Side-chain changes in a minibinder against GatE

The starting design was a 67-residue minibinder that laid three helices against glutamyl-tRNA(Gln) amidotransferase subunit E (GatE), from environmental samples.

Target sequence, possibly a single domain: MQRKGFDVVLLTHEHIIELFELLASNKIPKESLEIIFENIMSGKSETVSRAIESSAVTSINEEDLHMILDKIIQENIELVKRDGLRSIRTLMGISMKEVRGKVSGKIVNELLEEKIKI

Starting binder: PSPEERADAENARQDRAALDYLDGRLDRSHKEYLVDVFARASRDPRYSPAARRRFRRIVRRLRRMIQ

The predicted pose of the binder on its target:
């Protein structure tokens, strides 16, 4: 069988020009370029614009994201103890105020679930 | 030449032209980062052999541009 999303034909020279120009003009964080590239190569997104919209991780780094989410959980620990996984709805609202436009809500939700399940 | 070989040659020509166009627009730090991204992709078995060859050519050209 095949996984078709990683074929050389999915990356065009126009994608290369557009991605590299966005990097050169500092319109995307360099950390986002690899994610956008994989999005295109996997077939999730046909254009650079759609790859940016669908799941771009912007300038926030992983360590800072974890610090922000850990702080939010600590500040709301009584809610977490009381409500368990149901608290994620409230924590998502708080978290997205901090990180909107810097990381996808799907990633934030997955991390909150992991941290609460401990 | 096979259809795959013709496609590979066309990608090589187009990539070379694109990178030459970009040469004056990317600083050294950007070029070094891009080398790292494409070098890692060239070793990633999720990509087809043709894709990995293309990535290695891109790395080679970017490295020449860095000097």
């Amino acid at each position: 069988m095949q996984r078709k999303g990683f074929d050389v034909v999915l990356l065009t020279h126009e994608h290369i020009i557009e991605l590299f120009e966005l990097l050169a003009s500092n319109k995307i964080p360099k950390e986002s370029l690899e994610i956008i590239f994989e999005n295109i190569m996997s077939g999730k997104s046909e254009t650079v614009s759609r790859a940016i919209e669908s799941s771009a991780v912007t300038s926030i780094n992983e360590e800072d994201l974890h610090m922000i989410l850990d702080k939010i959980i600590q500040e709301n620990i009584e809610l977490v103890k009381r409500d368990g996984l149901r608290s994620i709805r409230t924590l998502m609202g708080i978290s997205m105020k901090e990180v909107r436009g810097k990381v996808s809500g799907k990633i934030v939700n997955e991390l909150l679930e992991e941290k609460i399940k401990i | 030449p096979s259809p795959e070989e013709r496609a590979d040659a066309e990608n090589a020509r187009q990539d070379r032209a694109a990178l030459d166009y970009l040469d004056g627009r990317l600083d050294r730090s950007h070029k070094e980062y891009l080398v790292d991204v494409f070098a890692r992709a060239s070793r990633d078995p999720r990509y087809s052999p043709a894709a990995r060859r293309r990535f290695r050519r891109i790395v080679r050209r970017l490295r020449r541009m860095i000097q």

All structures and outcomes here were computed, and none was confirmed by experiment.

Binder helix 1 ran along target H13, I17, F20 and E21. Helix 2 covered target F20, L23, L33 and F37, with a salt bridge from binder R40 to target E34. The following loop and helix 3 met target F37, M41 and a loop running from F6 to L11. Each design was made from, and compared with, the best one so far, called the template. Changes always refer to binder residues.

1. Y33R+R46D gave weaker predicted binding. In helix 2, Y33 had rested against target K30 and L33 and hydrogen-bonded to the K30 backbone. In the loop, R46 had touched target F6 and formed a salt bridge with target E38. Neither replacement held a steady contact, and the binder shifted. Each put a charge near a like charge on the target, so repulsion may have contributed.

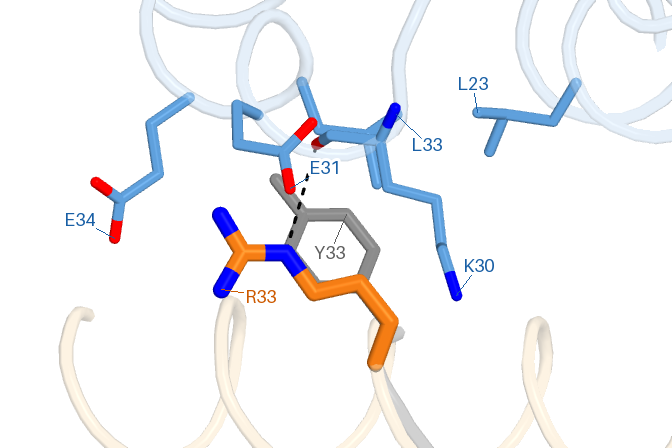
Y33R near target K30, L33 and E34, with the old side chain in gray, the new one in orange and target residues in blue. Dashes in these pictures mark polar contacts in a single prediction; some don't hold up in repeat predictions, and the text doesn't count them.

2. A50S+R54L+I58L, all in helix 3, brought a large predicted loss. The complex could not be placed reliably, so only the old contacts offer clues. A50 and I58 had merely grazed target V8 and I16, whereas R54 had leaned on target V8 and hydrogen-bonded to the backbone of target V8 and L11. A leucine side chain cannot make such bonds, which makes R54L the likeliest cause.

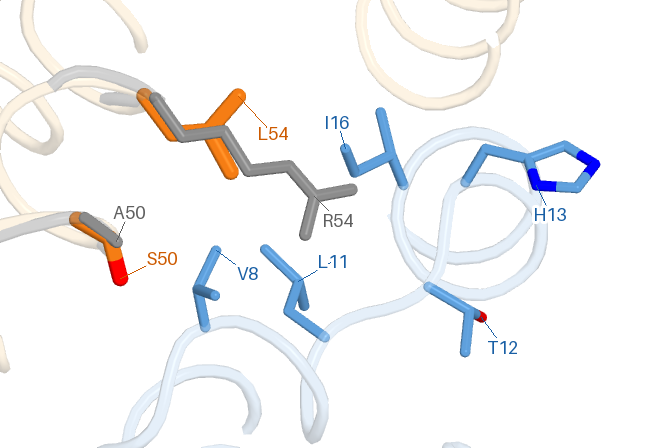
R54L and A50S near target V8, L11 and I16, with the variant laid onto the template's pose.

3. For R40Y+Y47D+F55Y the predicted effect was negative. R40 had paired with target E34, loop residue Y47 had lain against target F6, F37 and M41, and F55 in helix 3 had shared the last two. The binder moved, and none of the new side chains kept a steady contact. A carboxylate and an added hydroxyl probably suited that oily patch poorly, though the lost salt bridge could also have mattered.

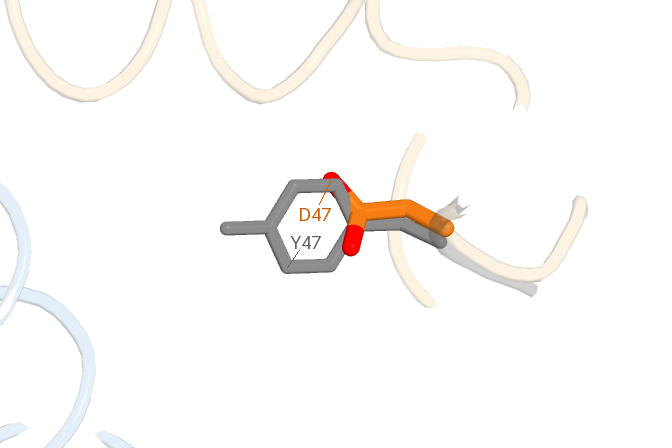
Y47D, with the old binder laid onto the new pose and no target residue near enough to be drawn.

4. Predicted binding was much weaker with Q14Y+Y33R. No dependable pose emerged. Q14 in helix 1 had touched and hydrogen-bonded to target H13, a fit that a bulky ring may not reproduce, and the Y33 contacts with target K30 and L33 were again at stake. Y33R had appeared in the milder loss of design 1, which hints that Q14Y added a cost of its own.

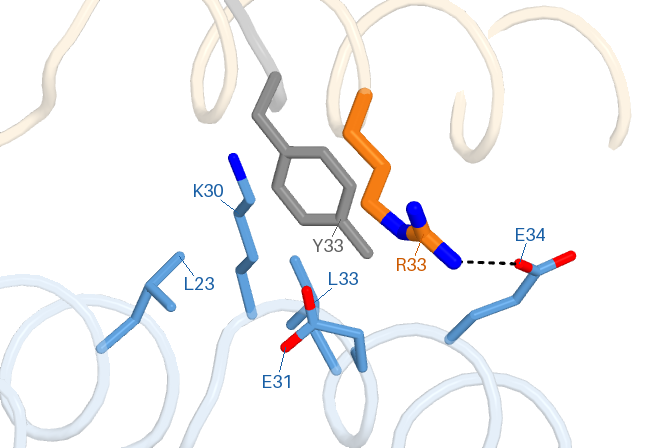
Y33R beside target K30, L33 and E34.

5. A18L+R54K produced a predicted loss. In helix 1, leucine extended the contact of A18 with target I17 to H13 and I16, but binder Q14 lost its hydrogen bond to H13. K54 touched target L11 without making the backbone bonds of R54. Since the positive charge remained, what R54 supplied was plausibly the hydrogen-bonding geometry of its guanidinium group, although crowding by the leucine could also explain the result.

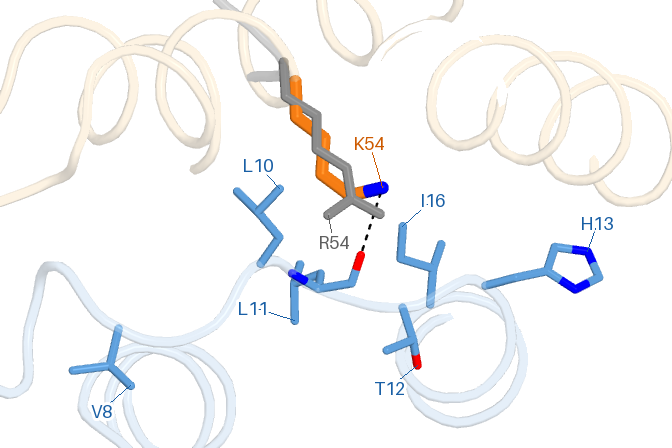
R54K near target V8, L11 and H13.

6. The predicted effect of Q14I+R54Y was strongly negative. The binder's position became uncertain. Isoleucine had no polar group to replace the bond from Q14 to target H13, and a tyrosine hydroxyl seems a poor substitute for an arginine bridging the backbone of target V8 and L11. The two effects could not be separated.

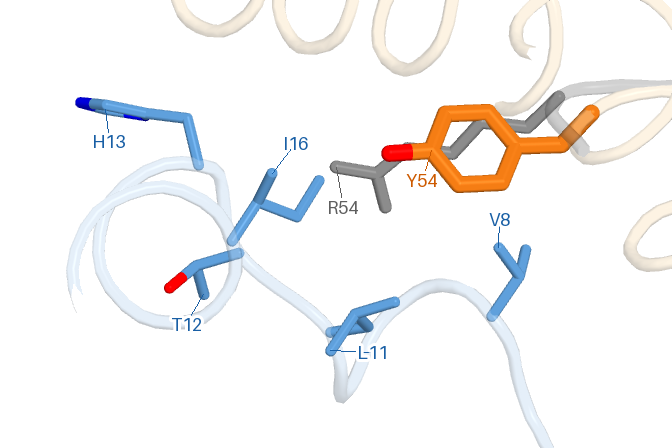
R54Y beside target V8, L11 and H13.

7. With V37A+F38Y+R46D, predicted binding fell sharply. There was no trustworthy complex to inspect. In helix 2, V37 had met target E34, and F38 had sat against target F20 and F37. Shortening the valine and putting a hydroxyl among those rings may have spoiled the central packing, while D46 again offered an acid where R46 had paired with target E38.

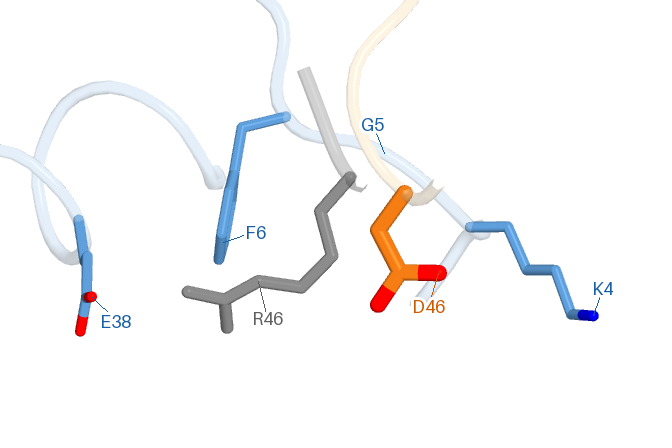
R46D near target F6 and E38.

8. A large predicted loss followed A18K+L19M+Y47F. The binding arrangement was left unresolved. A18 and L19 had contacted target I17 and F20, so lysine brought a charge toward a nonpolar surface and methionine altered the shape of a hydrophobic contact. F47 retained the ring that had met target F6, F37 and M41 but lacked the hydroxyl. The old contacts do not single out a cause.

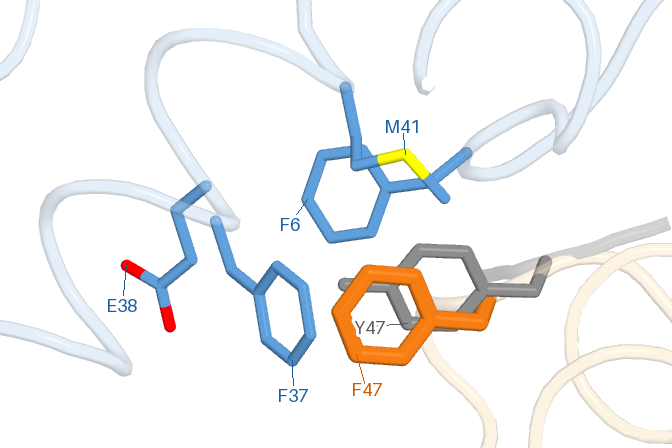
Y47F near target F6, F37 and M41.

9. N11L+R46M+A51T gave stronger predicted binding. In helix 1, the new leucine only brushed target V8, as N11 had. M46 gave up target F6 and the E38 salt bridge to lie against target R100. In helix 3, T51 kept the alanine's contact with target V8 and added hydrogen bonds to target D7 and the V8 backbone. Binder S48 exchanged its backbone bond with target F6 for a bond to D7, Y47 left F6, and binder F38 reached target L11. The new bonding around D7 is a plausible source of the gain, though no change was tested alone. This design became the template.

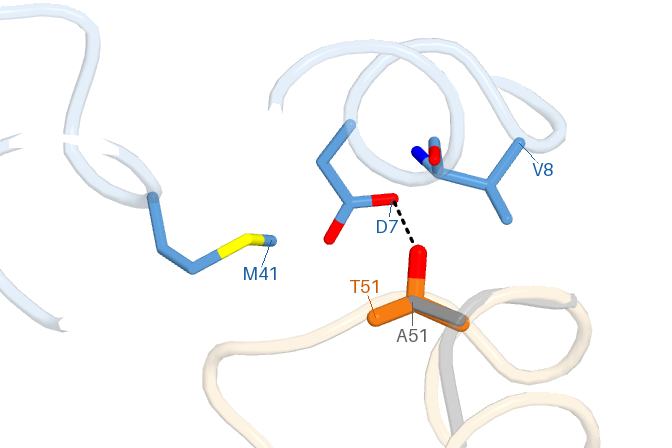
A51T near target D7, V8 and M41, with the old binder laid onto the new pose.

10. L19S+S29Q+Y47V had a strongly negative predicted effect. The binder found no convincing placement. L19 had covered target F20, S29 in helix 2 had hydrogen-bonded to target K30, and Y47 had rested on target M41. Serine and valine both removed nonpolar bulk from the interface, which probably mattered more than the exchange of polar residues at position 29.

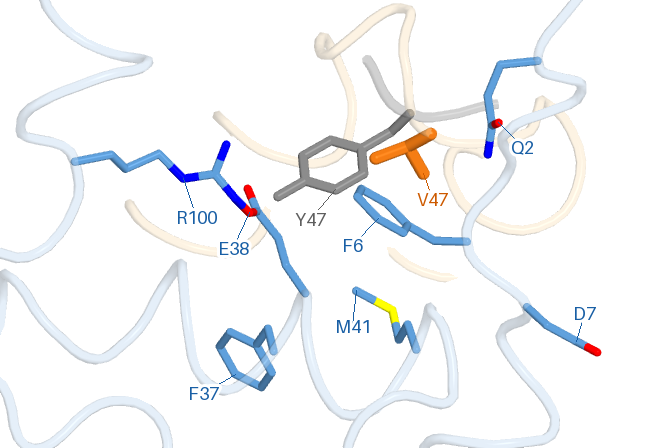
Y47V near target F37, M41 and R100.

11. For L26M+R52A+F55M the predicted loss was large. In the loop after helix 1, M26 kept target F20 but lost A24. M55 kept target M41 but lost F37. Position 52 made no steady contact before or after. Also gone were the links from binder R25 to target E21, M46 to target R100 and T51 to target D7. Flexible methionines apparently filled these sites less well than a branched side chain and a flat ring.

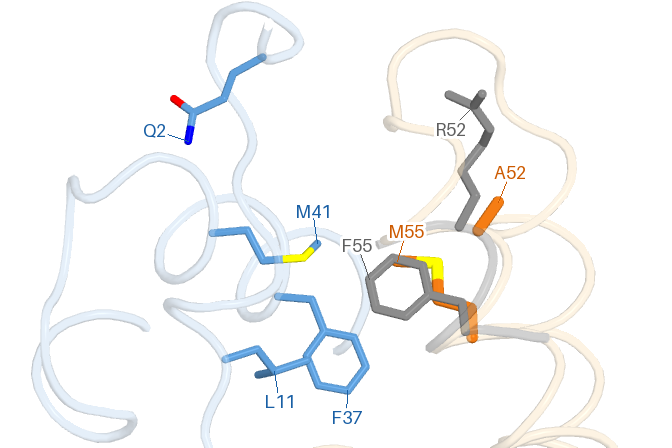
F55M and R52A near target L11, F37 and M41.

12. R25E+R52Y weakened predicted binding considerably. The pose could no longer be assigned with confidence. R25 in helix 1 had formed a salt bridge with target E21, so the reversal would set two acids face to face. That is the simpler explanation, since R52 had no steady partner on the target, but an indirect effect of the tyrosine remains possible.

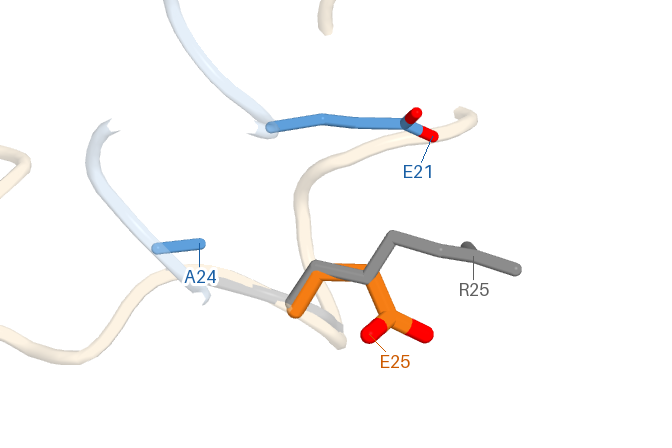
R25E near target E21 and A24, with the variant laid onto the template's pose.

13. A18L+Y47E came with a large predicted loss. No reliable complex formed. Leucine again enlarged the small residue facing target I17, while glutamate replaced the ring lying on target M41. As with aspartate in design 3, an acid probably suited this largely nonpolar site poorly, particularly with target E38 nearby.

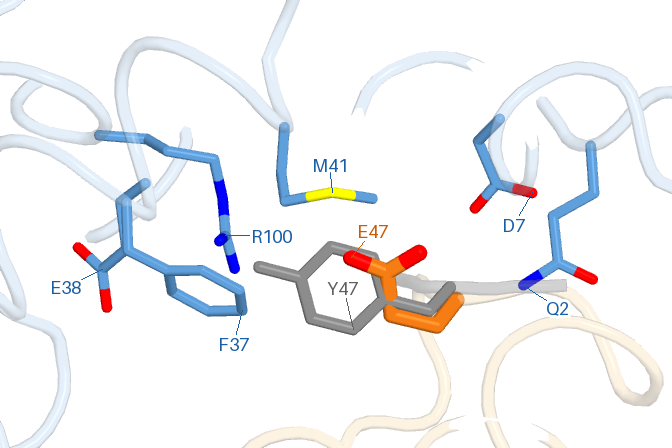
Y47E near target F37, E38 and M41, with the variant laid onto the template's pose.

14. Predicted binding was far weaker for L26R+S29G. The docking was uncertain. L26 had rested against target F20 and A24, which offer little to a charged side chain. Glycine removed the hydroxyl that bonded to target K30 and may also have loosened the start of helix 2.

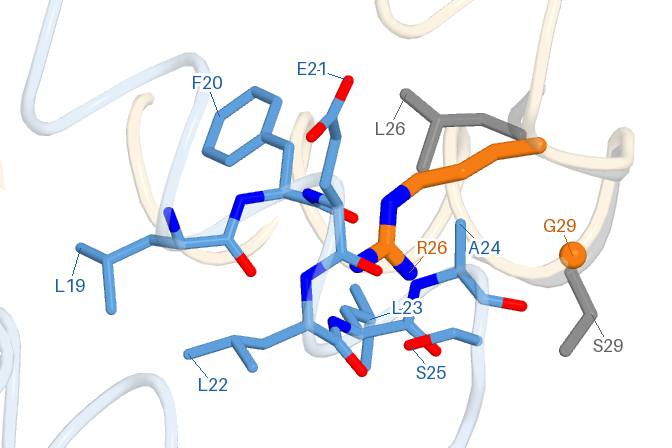
L26R and S29G near target F20, L23 and A24, with the variant laid onto the template's pose.

15. The predicted effect of A41L+R54E was markedly negative. The binder had no well-defined position. A41 in helix 2 had sat against target F37, where there may be room for little more than a methyl group. Glutamate could not donate the hydrogen bonds that R54 had made to the backbone of target V8 and L11.

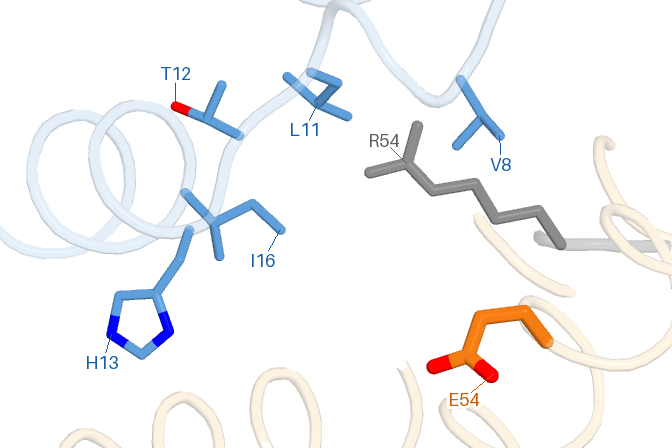
R54E near target V8, L11 and H13.

16. Q14F+M46D+F55Y led to a steep predicted loss. The resulting pose was too doubtful to interpret. Phenylalanine could not keep the hydrogen bond from Q14 to target H13, and Y55 again brought a hydroxyl toward target F37 and M41. D46 might have been expected to pair with target R100, which M46 had touched, but any such benefit failed to offset the costs.

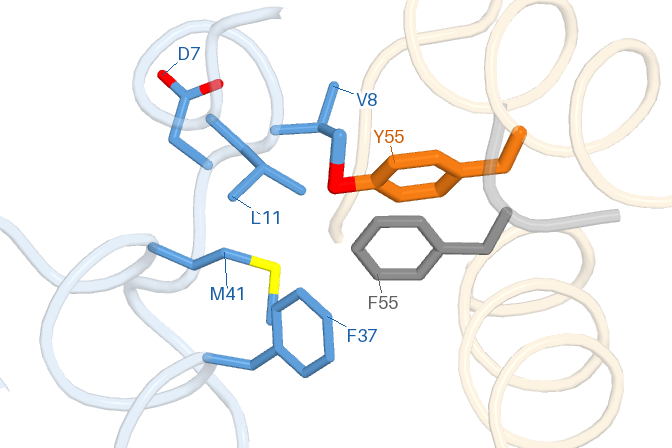
F55Y near target L11, F37 and M41.

17. S29A+A50Y yielded a predicted gain. A29 gave up the hydrogen bond to target K30 and made no steady contact. Where A50 had only skimmed target V8, Y50 lay against target G5 and F6. A broad ring suits a glycine's exposed backbone and a neighbouring phenylalanine, so this added surface probably explains the gain, although alanine may also have steadied helix 2. Both changes were carried into the template.

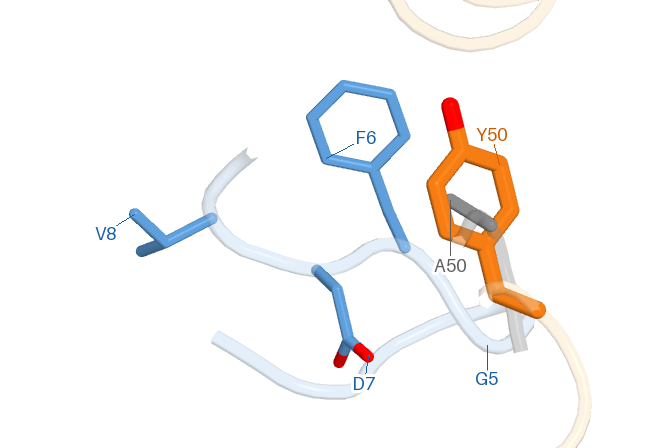
A50Y beside target G5, F6 and V8.

18. With A41V+T51H+F55V, the predicted effect was strongly negative. H51 traded the threonine's bond to target D7 for bonds to the backbone of target F6 and V8, and also touched target D7 and M41. Neither valine held a steady contact, so A41's contact with target F37 and those of F55 with target F37 and M41 disappeared. Binder L19 also left target F20. The histidine's wider reach apparently could not compensate for the lost hydrophobic packing.

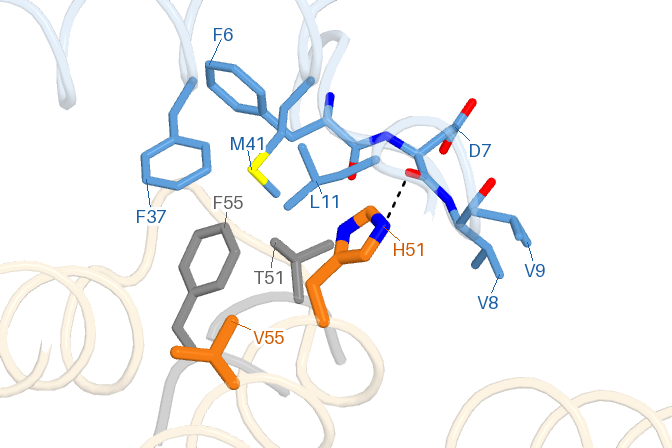
T51H and F55V near target F6, D7, V8, F37 and M41.

The best overall was design 17, carrying N11L+S29A+R46M+A50Y+A51T. Its predicted binding was much stronger than that of the start, and its interface was modelled with confidence.

Final binder: PSPEERADAELARQDRAALDYLDGRLDRAHKEYLVDVFARASRDPMYSPYTRRRFRRIVRRLRRMIQ

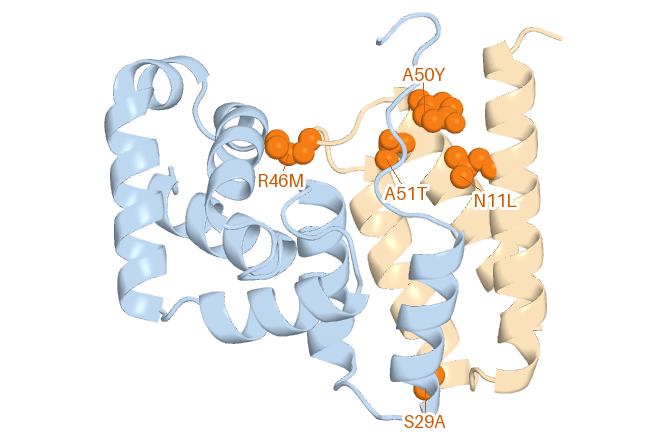
The final complex, with the target in pale blue, the binder in pale orange and the side chains that differ from the start as orange spheres.

Because changes always came in groups, the preferences at single positions are inferences. The predictions favor a closely fitted hydrophobic centre: binder L19, L22, L26 and L34 around target F20, F38 between target F20 and F37, a small A41 against target F37, and the rings of Y47 and F55 on target M41. They also favor a small A18 facing target I17 and an aromatic Y33 against target K30 and L33.

Around that centre, the predictions favor Q14 bonding to target H13, R25 and R40 pairing with target E21 and E34, and arginine at 54 holding the target's loop backbone. The same loop appeared to offer room for improvement, with threonine at 51 bonding to target D7 and tyrosine at 50 covering target G5 and F6. Nearby, M46 lay against target R100, and the starting bonds to target E38 and from binder S29 to target K30 proved dispensable in the model. The changes to avoid, on these predictions, are acids at 25, 46, 47 or 54, extra bulk at 18 or 41, loss of the polar groups at 14 or 54, and smaller, more flexible or more polar residues in the hydrophobic centre.